User: The target is an EthD domain-containing protein from Actinomycetes: MIKYIALYKRPADAEDFDEKYFGSHLPLIDRTPGLLRQEVAHVTRTYVPGFLGDAEPYLIAELYFESEAAMKAAFKSPEWQAGGANLTEIGGMDLVAMFAAEIKEEL

The starting antibody Fv is: VH: QITLKESGPTLVKPTQTLTLTCTFSGFSLDEEFVYVSWIRQPPGKALEWLASIDWDDDKYNNPSLKSRLTVTKDTSKNQVVLTMTNMDPVDTATYYCARVDFLENFFLTFTVWGQGTLVTVSS VL: DIQMTQSPSSLSTSVGDRVTITCRASQGILIFLAWYQQKPGKAPKLLIYAARKLQSGVASRFSGSGSGTDFTFTISSLQPEDVATYFCQQYYNYLWTFGQGTKLEIK

Predicted starting complex, target first:
């Protein structure tokens, strides 16, 4: 199982960003073919400040796919494209770092 | 450094089949989220996308030409091959291969181009 | 098939002038538009993607804007080295099409 992780820096107007993110972005991404689930959380505390650079993380999105092949296929979908266009419009592309990780152990 | 280079005949006769090879270095088509594409430009005219092949061996052909085009890959040689049937003088153009990336995981763009090869179709 | 209509077809202006080129898509393409510069005898060079984002290494005098069907490319102050043909290109739904080009010359 593959996890796609989007880590967001704090936006200049966090209330406006949250309204757009949860109101428009999250529903658009949820339509992505092959997406098993998504989990979105606000960061409540940074325990090791400075490890990720000068900006503290604000919001973490975790998207689950069955495999790397499934994730790559999802990236070709028009639903994924619409999500990317929306993220750009709301200013999220200026705030985000993205990772893919393989889940090795599930307890 | 990523590079792409087109090779093949520079002169073909009408009705012949054109075969062009794109040889690239600095990446593997099977290991990255990328396409290799063929684009042509008739002298003094606009660019026209011809065909693409991706890491999953999915193929995309320009609908106006799709019956004439075949694109294949040989990842062991870092090559993509375009075949175009029934050549006509109007097909005279510079033929480019190019790498397409998912910039920021969303935006497909032609990021690196080959130098191009001029193919002349005449009797 | 998405047609890209670019205007003007040619433009002659002076060093230091503001240059504006427009591109219209036959149907909505969100922000999936790129701008390329092509000098005589050379391959195109990517300048702008996602309608407005500068590619790495591209001068800040170049900019783009628009969404949906109407897009604008701007050179804020024309330089001698900017003499080229400029193309828009849509990349919505993997059926890439190009505008006819704008040939830019200096008076």
């Amino acid at each position: 199982m593959i996890k796609y992780i989007a880590l967001y820096k704090r936006p200049a107007d966090a209330e406006d960003f949250d309204e757009k993110y949860f109101g428009s972005h999250l529903p658009l991404i949820d339509r992505t073919p092959g997406l098993l689930r998504q989990e979105v959380a606000h960061v409540t505390r940074t325990y090791v400040p400075g490890f990720l650079g000068d900006a503290e993380p604000y919001l973490i999105a975790e998207l689950y796919f069955e495999s790397e092949a499934a994730m790559k296929a999802a990236f070709k979908s028009p639903e994924w494209q619409a999500g990317g266009a929306n993220l750009t419009e709301i200013g999220g592309m200026d705030l985000v770092a993205m990772f893919a990780a393989e889940i090795k152990e599930e307890l | 450094q990523i590079t792409l280079k087109e090779s093949g005949p520079t002169l073909v006769k009408p009705t012949q089949t054109l075969t062009l090879t794109c040889t690239f270095s600095g990446f593997s088509l099977d290991e990255e989220f990328v396409y290799v594409s063929w684009i042509r430009q008739p002298p003094g005219k606009a660019l026209e996308w011809l065909a693409s092949i991706d890491w999953d061996d999915d193929k995309y052909n320009n609908p106006s030409l799709k019956s004439r085009l075949t694109v294949t890959k040989d990842t062991s040689k870092n090559q993509v091959v375009l075949t175009m049937t029934n050549m006509d003088p109007v097909d005279t153009a510079t033929y480019y291969c190019a790498r397409v990336d998912f910039l920021e995981n969303f935006f497909l763009t032609f990021t690196v181009w080959g130098q191009g090869t001029l193919v002349t179709v005449s009797s | 098939d998405i047609q890209m209509t670019q205007s003007p077809s040619s433009l002659s202006t002076s060093v230091g002038d503001r240059v504006t080129i427009t591109c219209r898509a036959s149907q909505g393409i969100l922000i999936f538009l790129a701008w390329y510069q092509q000098k005589p005898g050379k391959a195109p060079k990517l300048l702008i993607y996602a309608a407005r984002k500068l590619q790495s290494g591209v001068a800040s005098r170049f900019s783009g804007s628009g969404s949906g069907t109407d897009f604008t490319f701007t050179i804020s102050s024309l330089q001698p080295e900017d003499v080229a043909t400029y193309f828009c290109q849509q990349y919505y739904n993997y059926l890439w099409t190009f505008g006819q080009g704008t040939k830019l010359e200096i008076k």

Where do they meet?

Model: Mostly along the target's helices. VH covers K72, F75, W80 and M93 and surrounds K76 with aspartates, while VL reaches Q81, A85, T88 and D94. Binder residues carry a VH or VL label, target residues none, and numbering is sequential along each chain. All structures are computed, and each outcome comes from comparing predicted interfaces, not from measurement.

User: VL I31 touches A85 and T88, VL K53 pairs with D94, and VL Y91 has no stable partner. Is VL I31W, K53L and Y91T together an improvement or a regression?

Model: A predicted regression. The tryptophan meets A85 and E89, the threonine grazes Q81, and the leucine holds nothing. Losing the D94 salt bridge without a substitute may contribute.

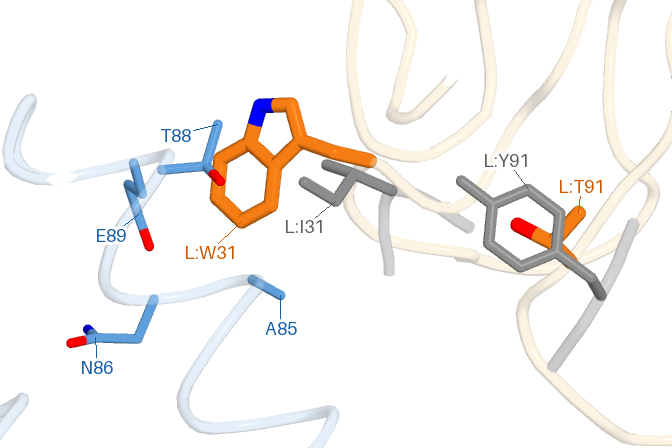
VL I31W and Y91T near A85, T88 and E89, with old side chains gray, new ones orange and target residues blue. Only one of the repeated predictions is pictured each time, with dashes for its possible hydrogen bonds; the description keeps to bonds found in a majority of the models.

User: I need at least an equal binder. Does VL I31V alone, beside A85 and T88, clear that bar?

Model: Yes, it is predicted to match the start, but is not kept. Valine retains only A85, suggesting that its T88 contact is dispensable here.

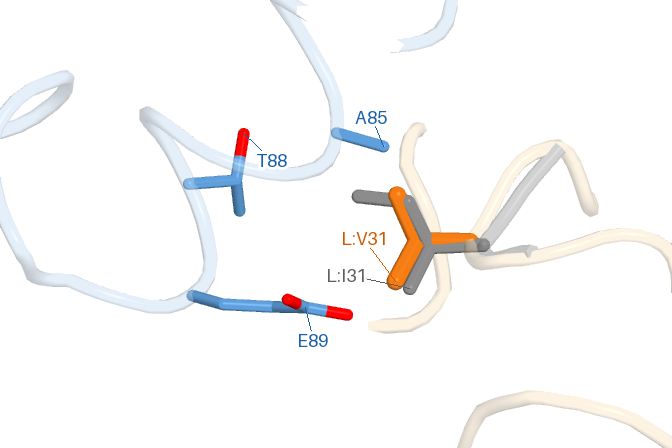
VL I31V beside A85, T88 and E89.

User: VL Y92 has no lasting contact. Does VL Y92K strengthen or weaken the complex?

Model: Neither, as modelled. Lysine finds no partner either, which probably explains the tie. The starting design stays.

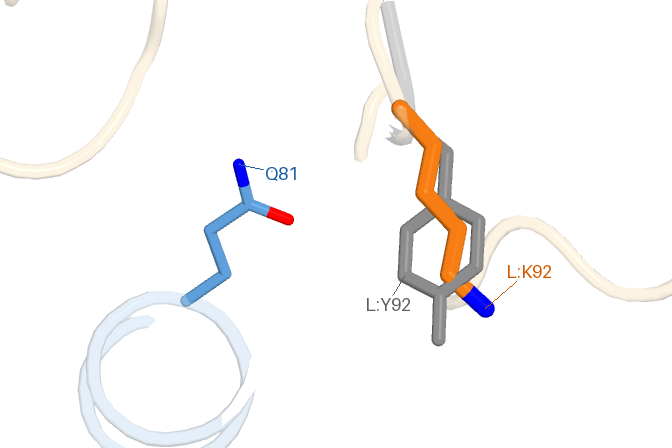
VL Y92K with Q81.

User: VH Y35 grazes K76, and VH W55 lies against K72 and K76. Is VH Y35E with W55R a step forward or back?

Model: A predicted step back. The glutamate pairs with K76 and the arginine with E68, but VH D56 and D58 lose their bridges to K76. The new charges may disrupt an already suitable arrangement.

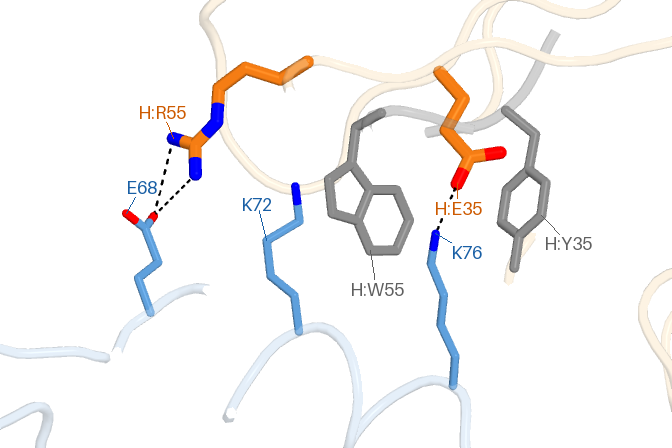
VH W55R and Y35E among E68, K72 and K76.

User: VH F102 touches F75, VL K53 bridges to D94, and VL Y92 is free. Does a mutant with VH F102M, VL K53F and VL Y92K at least match the start?

Model: Yes, it is predicted to surpass it and becomes the best design so far. Methionine keeps F75, phenylalanine rests on T88, and VL R52 trades its T88 hydrogen bond for the D94 bridge. Adding packing while keeping D94 paired may help, though no single replacement can be credited.

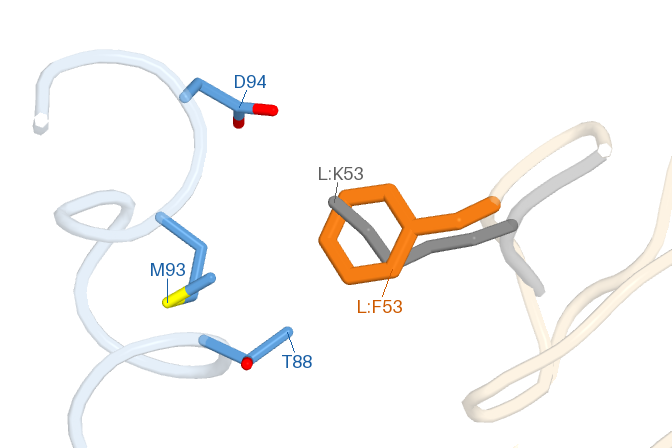
VL K53F beside T88, M93 and D94.

User: On this new background VL I31 still touches A85 and T88. Does VL I31V tighten or loosen the complex?

Model: It tightens it in the prediction and is carried forward. Valine touches the same residues, so the contacts do not explain the gain. A previously neutral replacement can matter once its surroundings change.

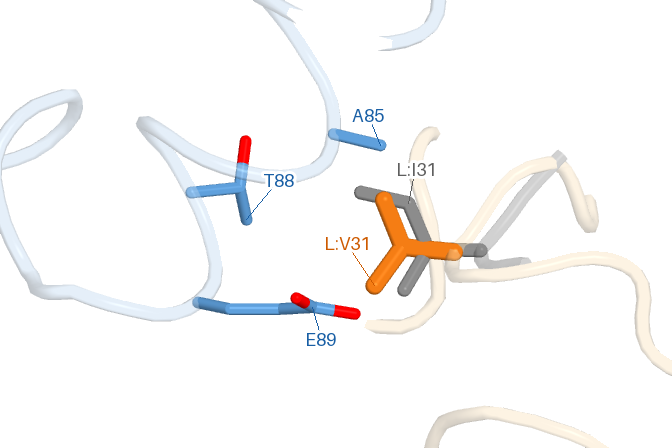
VL I31V against A85, T88 and E89.

User: VH F33 covers K72 and F75, VH W55 covers K72 and K76, and VL F32 covers Q81 and A85. Is binding better or worse with VH F33Q, VH W55Q and VL F32S?

Model: Neither; predicted binding is on par, and the mutant is set aside. VH Q33 skims F75, VH Q55 loses contact and VL S32 skims A85, while VH F106 gains M98. These three rings appear replaceable.

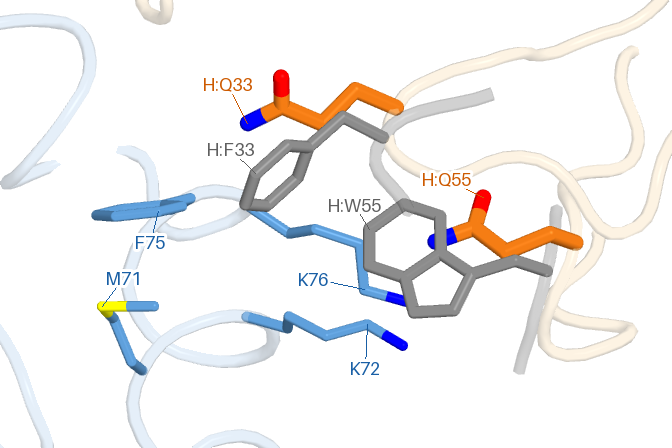
VH F33Q and W55Q near K72, F75 and K76.

User: VH M102 sits on F75, and VH F107 on G84. Does VH M102F with F107D hold up against the best design so far?

Model: No, it is predicted to fall far short. VH F102 keeps F75, but the aspartate has no partner, the binder shifts, and VH N105 loses its hydrogen bonds to Y4 and W80. A charge probably suits the surface around G84 poorly, though its effect is not isolated.

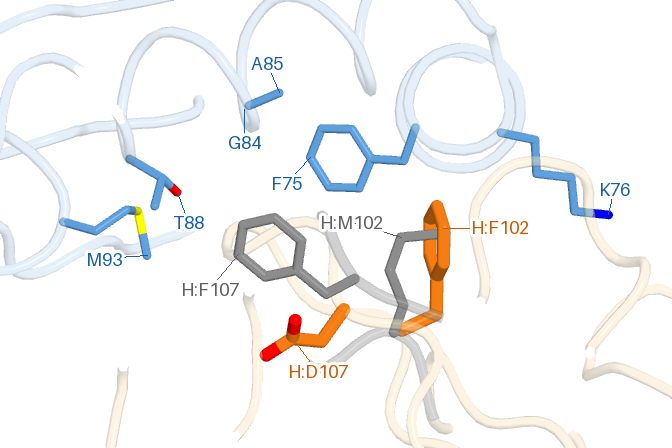
VH M102F and F107D with F75, G84, A85 and M93.

User: VH E104 leans on M93, and VL F32 on Q81 and A85. Does VH E104K with VL F32D strengthen or weaken binding?

Model: It strengthens predicted binding, and both replacements stay. Lysine keeps M93, aspartate only brushes A85, and VL Y91 gains a hydrogen bond to Q81. VH F107 also reaches A85, and VL L30 reaches A82. Removing the ring may let neighbours settle closer, and lysine may suit the nearby acidic D94.

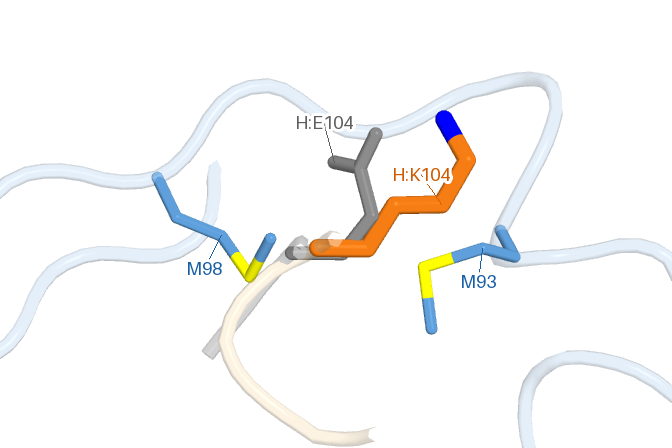
VH E104K near M93 and M98.

User: VH F106 nestles among W80, G84, M93 and M98, while VL Y91 bonds to Q81. Is VH F106I with VL Y91S an improvement or a regression?

Model: A large predicted regression. Isoleucine keeps only W80 and G84, serine loses Q81, and VH F107 leaves G84 and A85. The smaller side chains probably cannot span the same space.

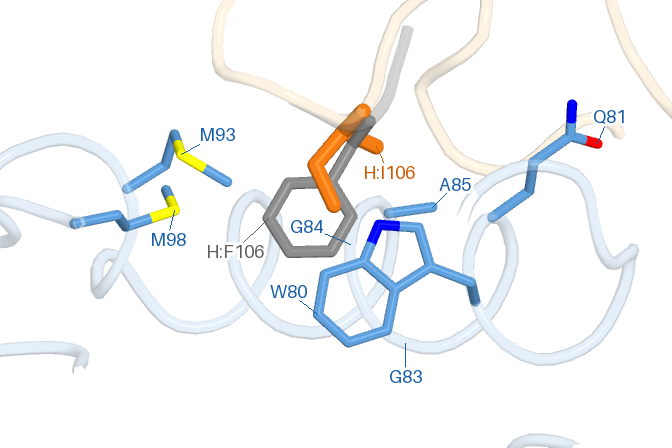
VH F106I among W80, G84, M93 and M98.

User: VH K104 touches M93, while VL R52 holds D94 and the T88 backbone. Is VH K104L with VL R52S at least as good as the best design so far?

Model: No, its computed binding is far weaker. Leucine keeps M93, but serine makes neither of arginine's polar contacts. That loss is a plausible cost, although either replacement could be responsible.

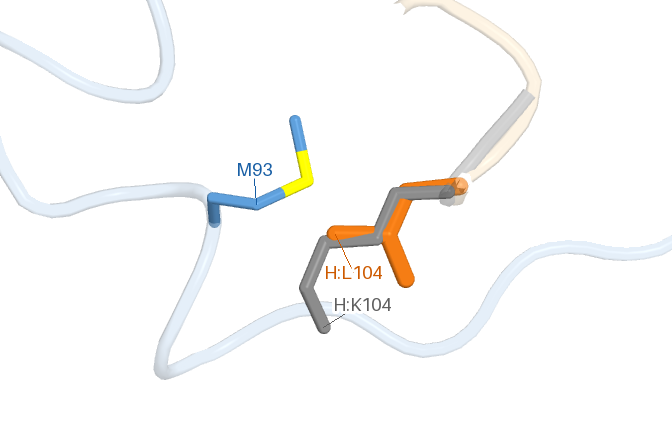
VH K104L beside M93.

User: Does VH K104L alone, at that M93 contact, strengthen or weaken the complex?

Model: It greatly weakens the modelled complex, so the previous drop need not come from VL R52S. Leucine now lies against Y4, F75, W80 and M98, while VH N105 loses its hydrogen bonds and VH M102 leaves F75. A hydrophobic residue may pull the loop out of place, though the previous mutant suffers without that rearrangement.

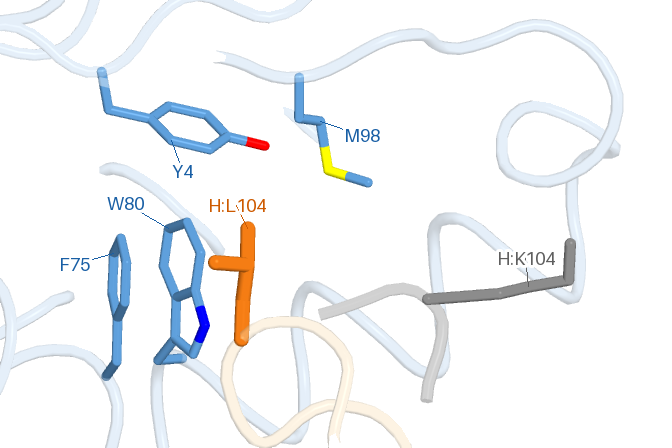
VH K104L with Y4, F75, W80 and M98, the old binder overlaid on the new pose.

User: VH M102 contacts F75, VH K104 contacts M93, and VL D32 brushes A85. Do VH M102F, VH K104N and VL D32F together bring a gain or a loss?

Model: A predicted loss. VH F102 touches F75 and K76, asparagine keeps M93, and VL F32 regains Q81 and A85. VH E32 loses a salt bridge to K72 but also escapes repulsion from E68, so the contacts give no clear cause.

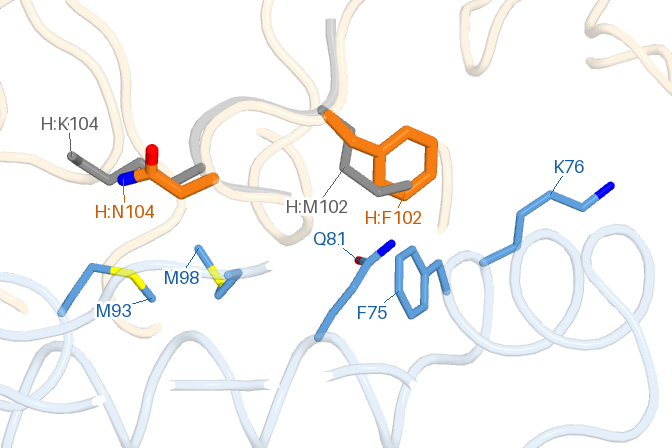
VH M102F and K104N near F75, K76 and M93.

User: VL Y91 rests against Q81 and hydrogen-bonds to it. Does VL Y91H meet the standard of the best design so far?

Model: Yes, it is expected to match it, but is not adopted. Histidine only grazes Q81, suggesting that this hydrogen bond is not essential.

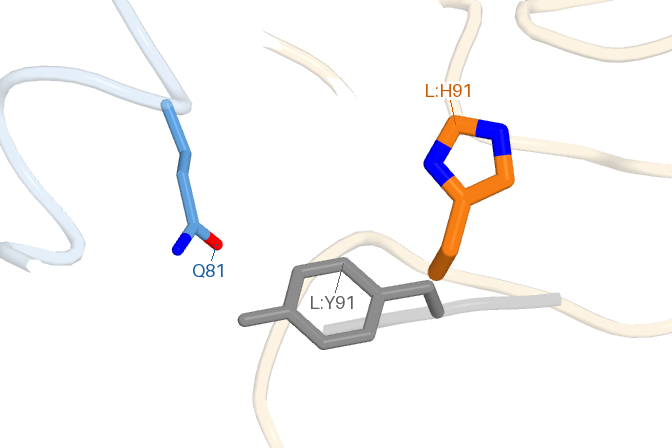
VL Y91H beside Q81.

User: VH F33 covers K72 and F75, VH D54 pairs with K76, and VH K104 touches M93. Does combining VH F33Y, D54P and K104G reinforce or weaken the complex?

Model: It sharply weakens predicted binding. Tyrosine adds M71, but proline gives up the K76 bridge, and glycine leaves M93 to skim Y4 and M98. Those losses may contribute, and both proline and glycine can alter a loop's shape.

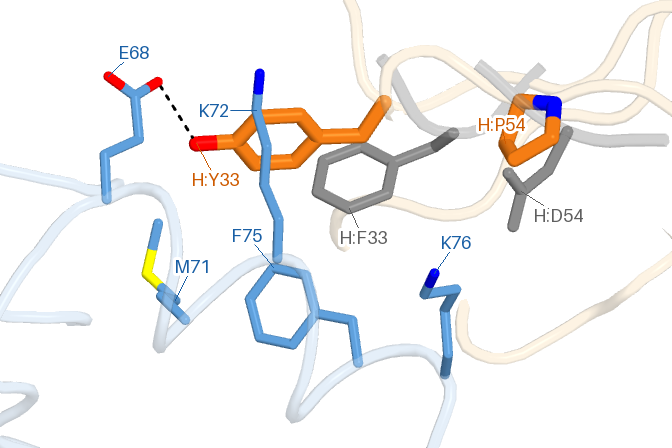
VH F33Y and D54P near M71, K72, F75 and K76.

User: Is VH F106T alone, replacing the ring among W80, G84, M93 and M98, an advance or a setback?

Model: A major predicted setback. Threonine makes no stable contact, and VH F107 and VL L30 lose packing too. As the isoleucine mutant also suggests, this largely nonpolar patch seems to need a large hydrophobic side chain.

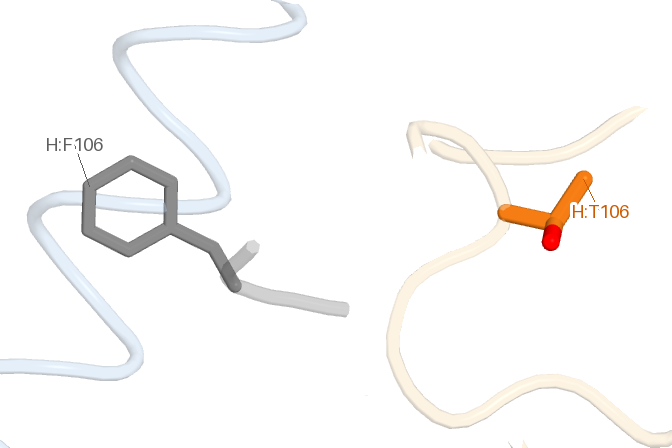
VH F106T, with the old binder overlaid on the new pose.

User: VL L30 touches A82, A85 and E89, and VL V31 touches A85 and T88. Does VL L30R with V31A at least equal the best design so far?

Model: No, the prediction puts it far behind. Arginine keeps A82 and A85 without pairing with E89, alanine makes only glancing contacts, and VL Y91 loses Q81. Poorer nonpolar packing along this helix is a likely cause.

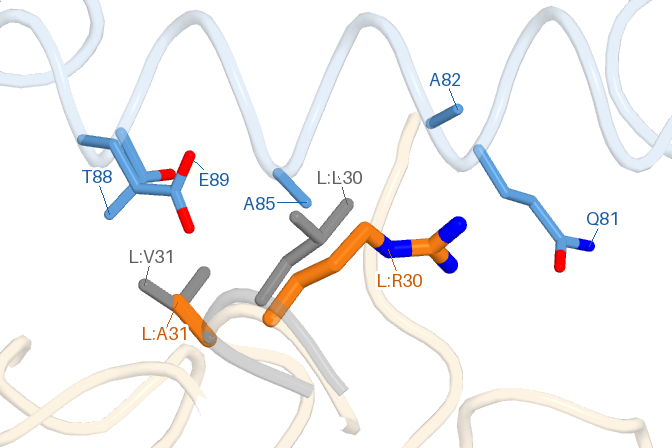
VL L30R and V31A along A82, A85, T88 and E89.

User: Which design is best overall?

Model: The one carrying VH F102M and E104K with VL I31V, F32D, K53F and Y92K: VH: QITLKESGPTLVKPTQTLTLTCTFSGFSLDEEFVYVSWIRQPPGKALEWLASIDWDDDKYNNPSLKSRLTVTKDTSKNQVVLTMTNMDPVDTATYYCARVDMLKNFFLTFTVWGQGTLVTVSS VL: DIQMTQSPSSLSTSVGDRVTITCRASQGILVDLAWYQQKPGKAPKLLIYAARFLQSGVASRFSGSGSGTDFTFTISSLQPEDVATYFCQQYKNYLWTFGQGTKLEIK

It is predicted to bind far better than the start, with a confidently modelled interface.

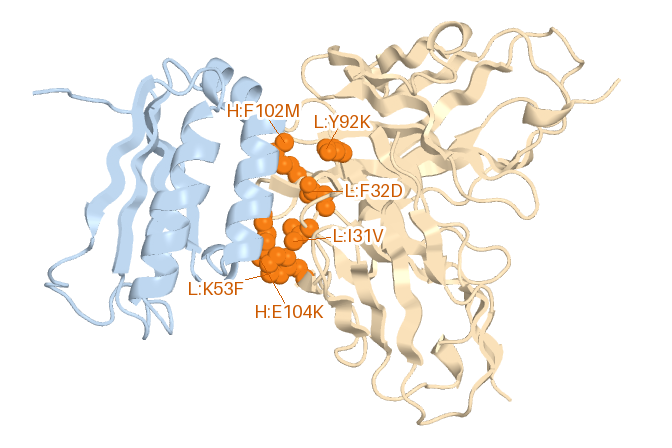
The final complex, target pale blue and binder pale orange, with side chains that differ from the start as orange spheres.

User: What does this target want from a binder?

Model: The predictions favor an aromatic core, with VH F106 against W80, G84, M93 and M98 and VH F107 over G84, A85 and M93. Alongside it, they favor lysine at VH 104, methionine at VH 102 on F75, and VH N105 hydrogen-bonding to Y4 and W80.

Around that core, the preferred design offers K76 the acidic VH D54, D56 and D58, and pairs D94 with VL R52. Aliphatic VL L30 and V31 cover the helix around A85, while VL F53 covers T88 and M93. The rings at VH 33, VH 55 and VL 32 appear optional.

The clearest things to avoid are a small polar residue at VH 106 and leucine at VH 104. Combined replacements also argue, less directly, against a charge at VH 107, disturbing the acids around K76, or thinning the nonpolar packing at VL 30 and 31.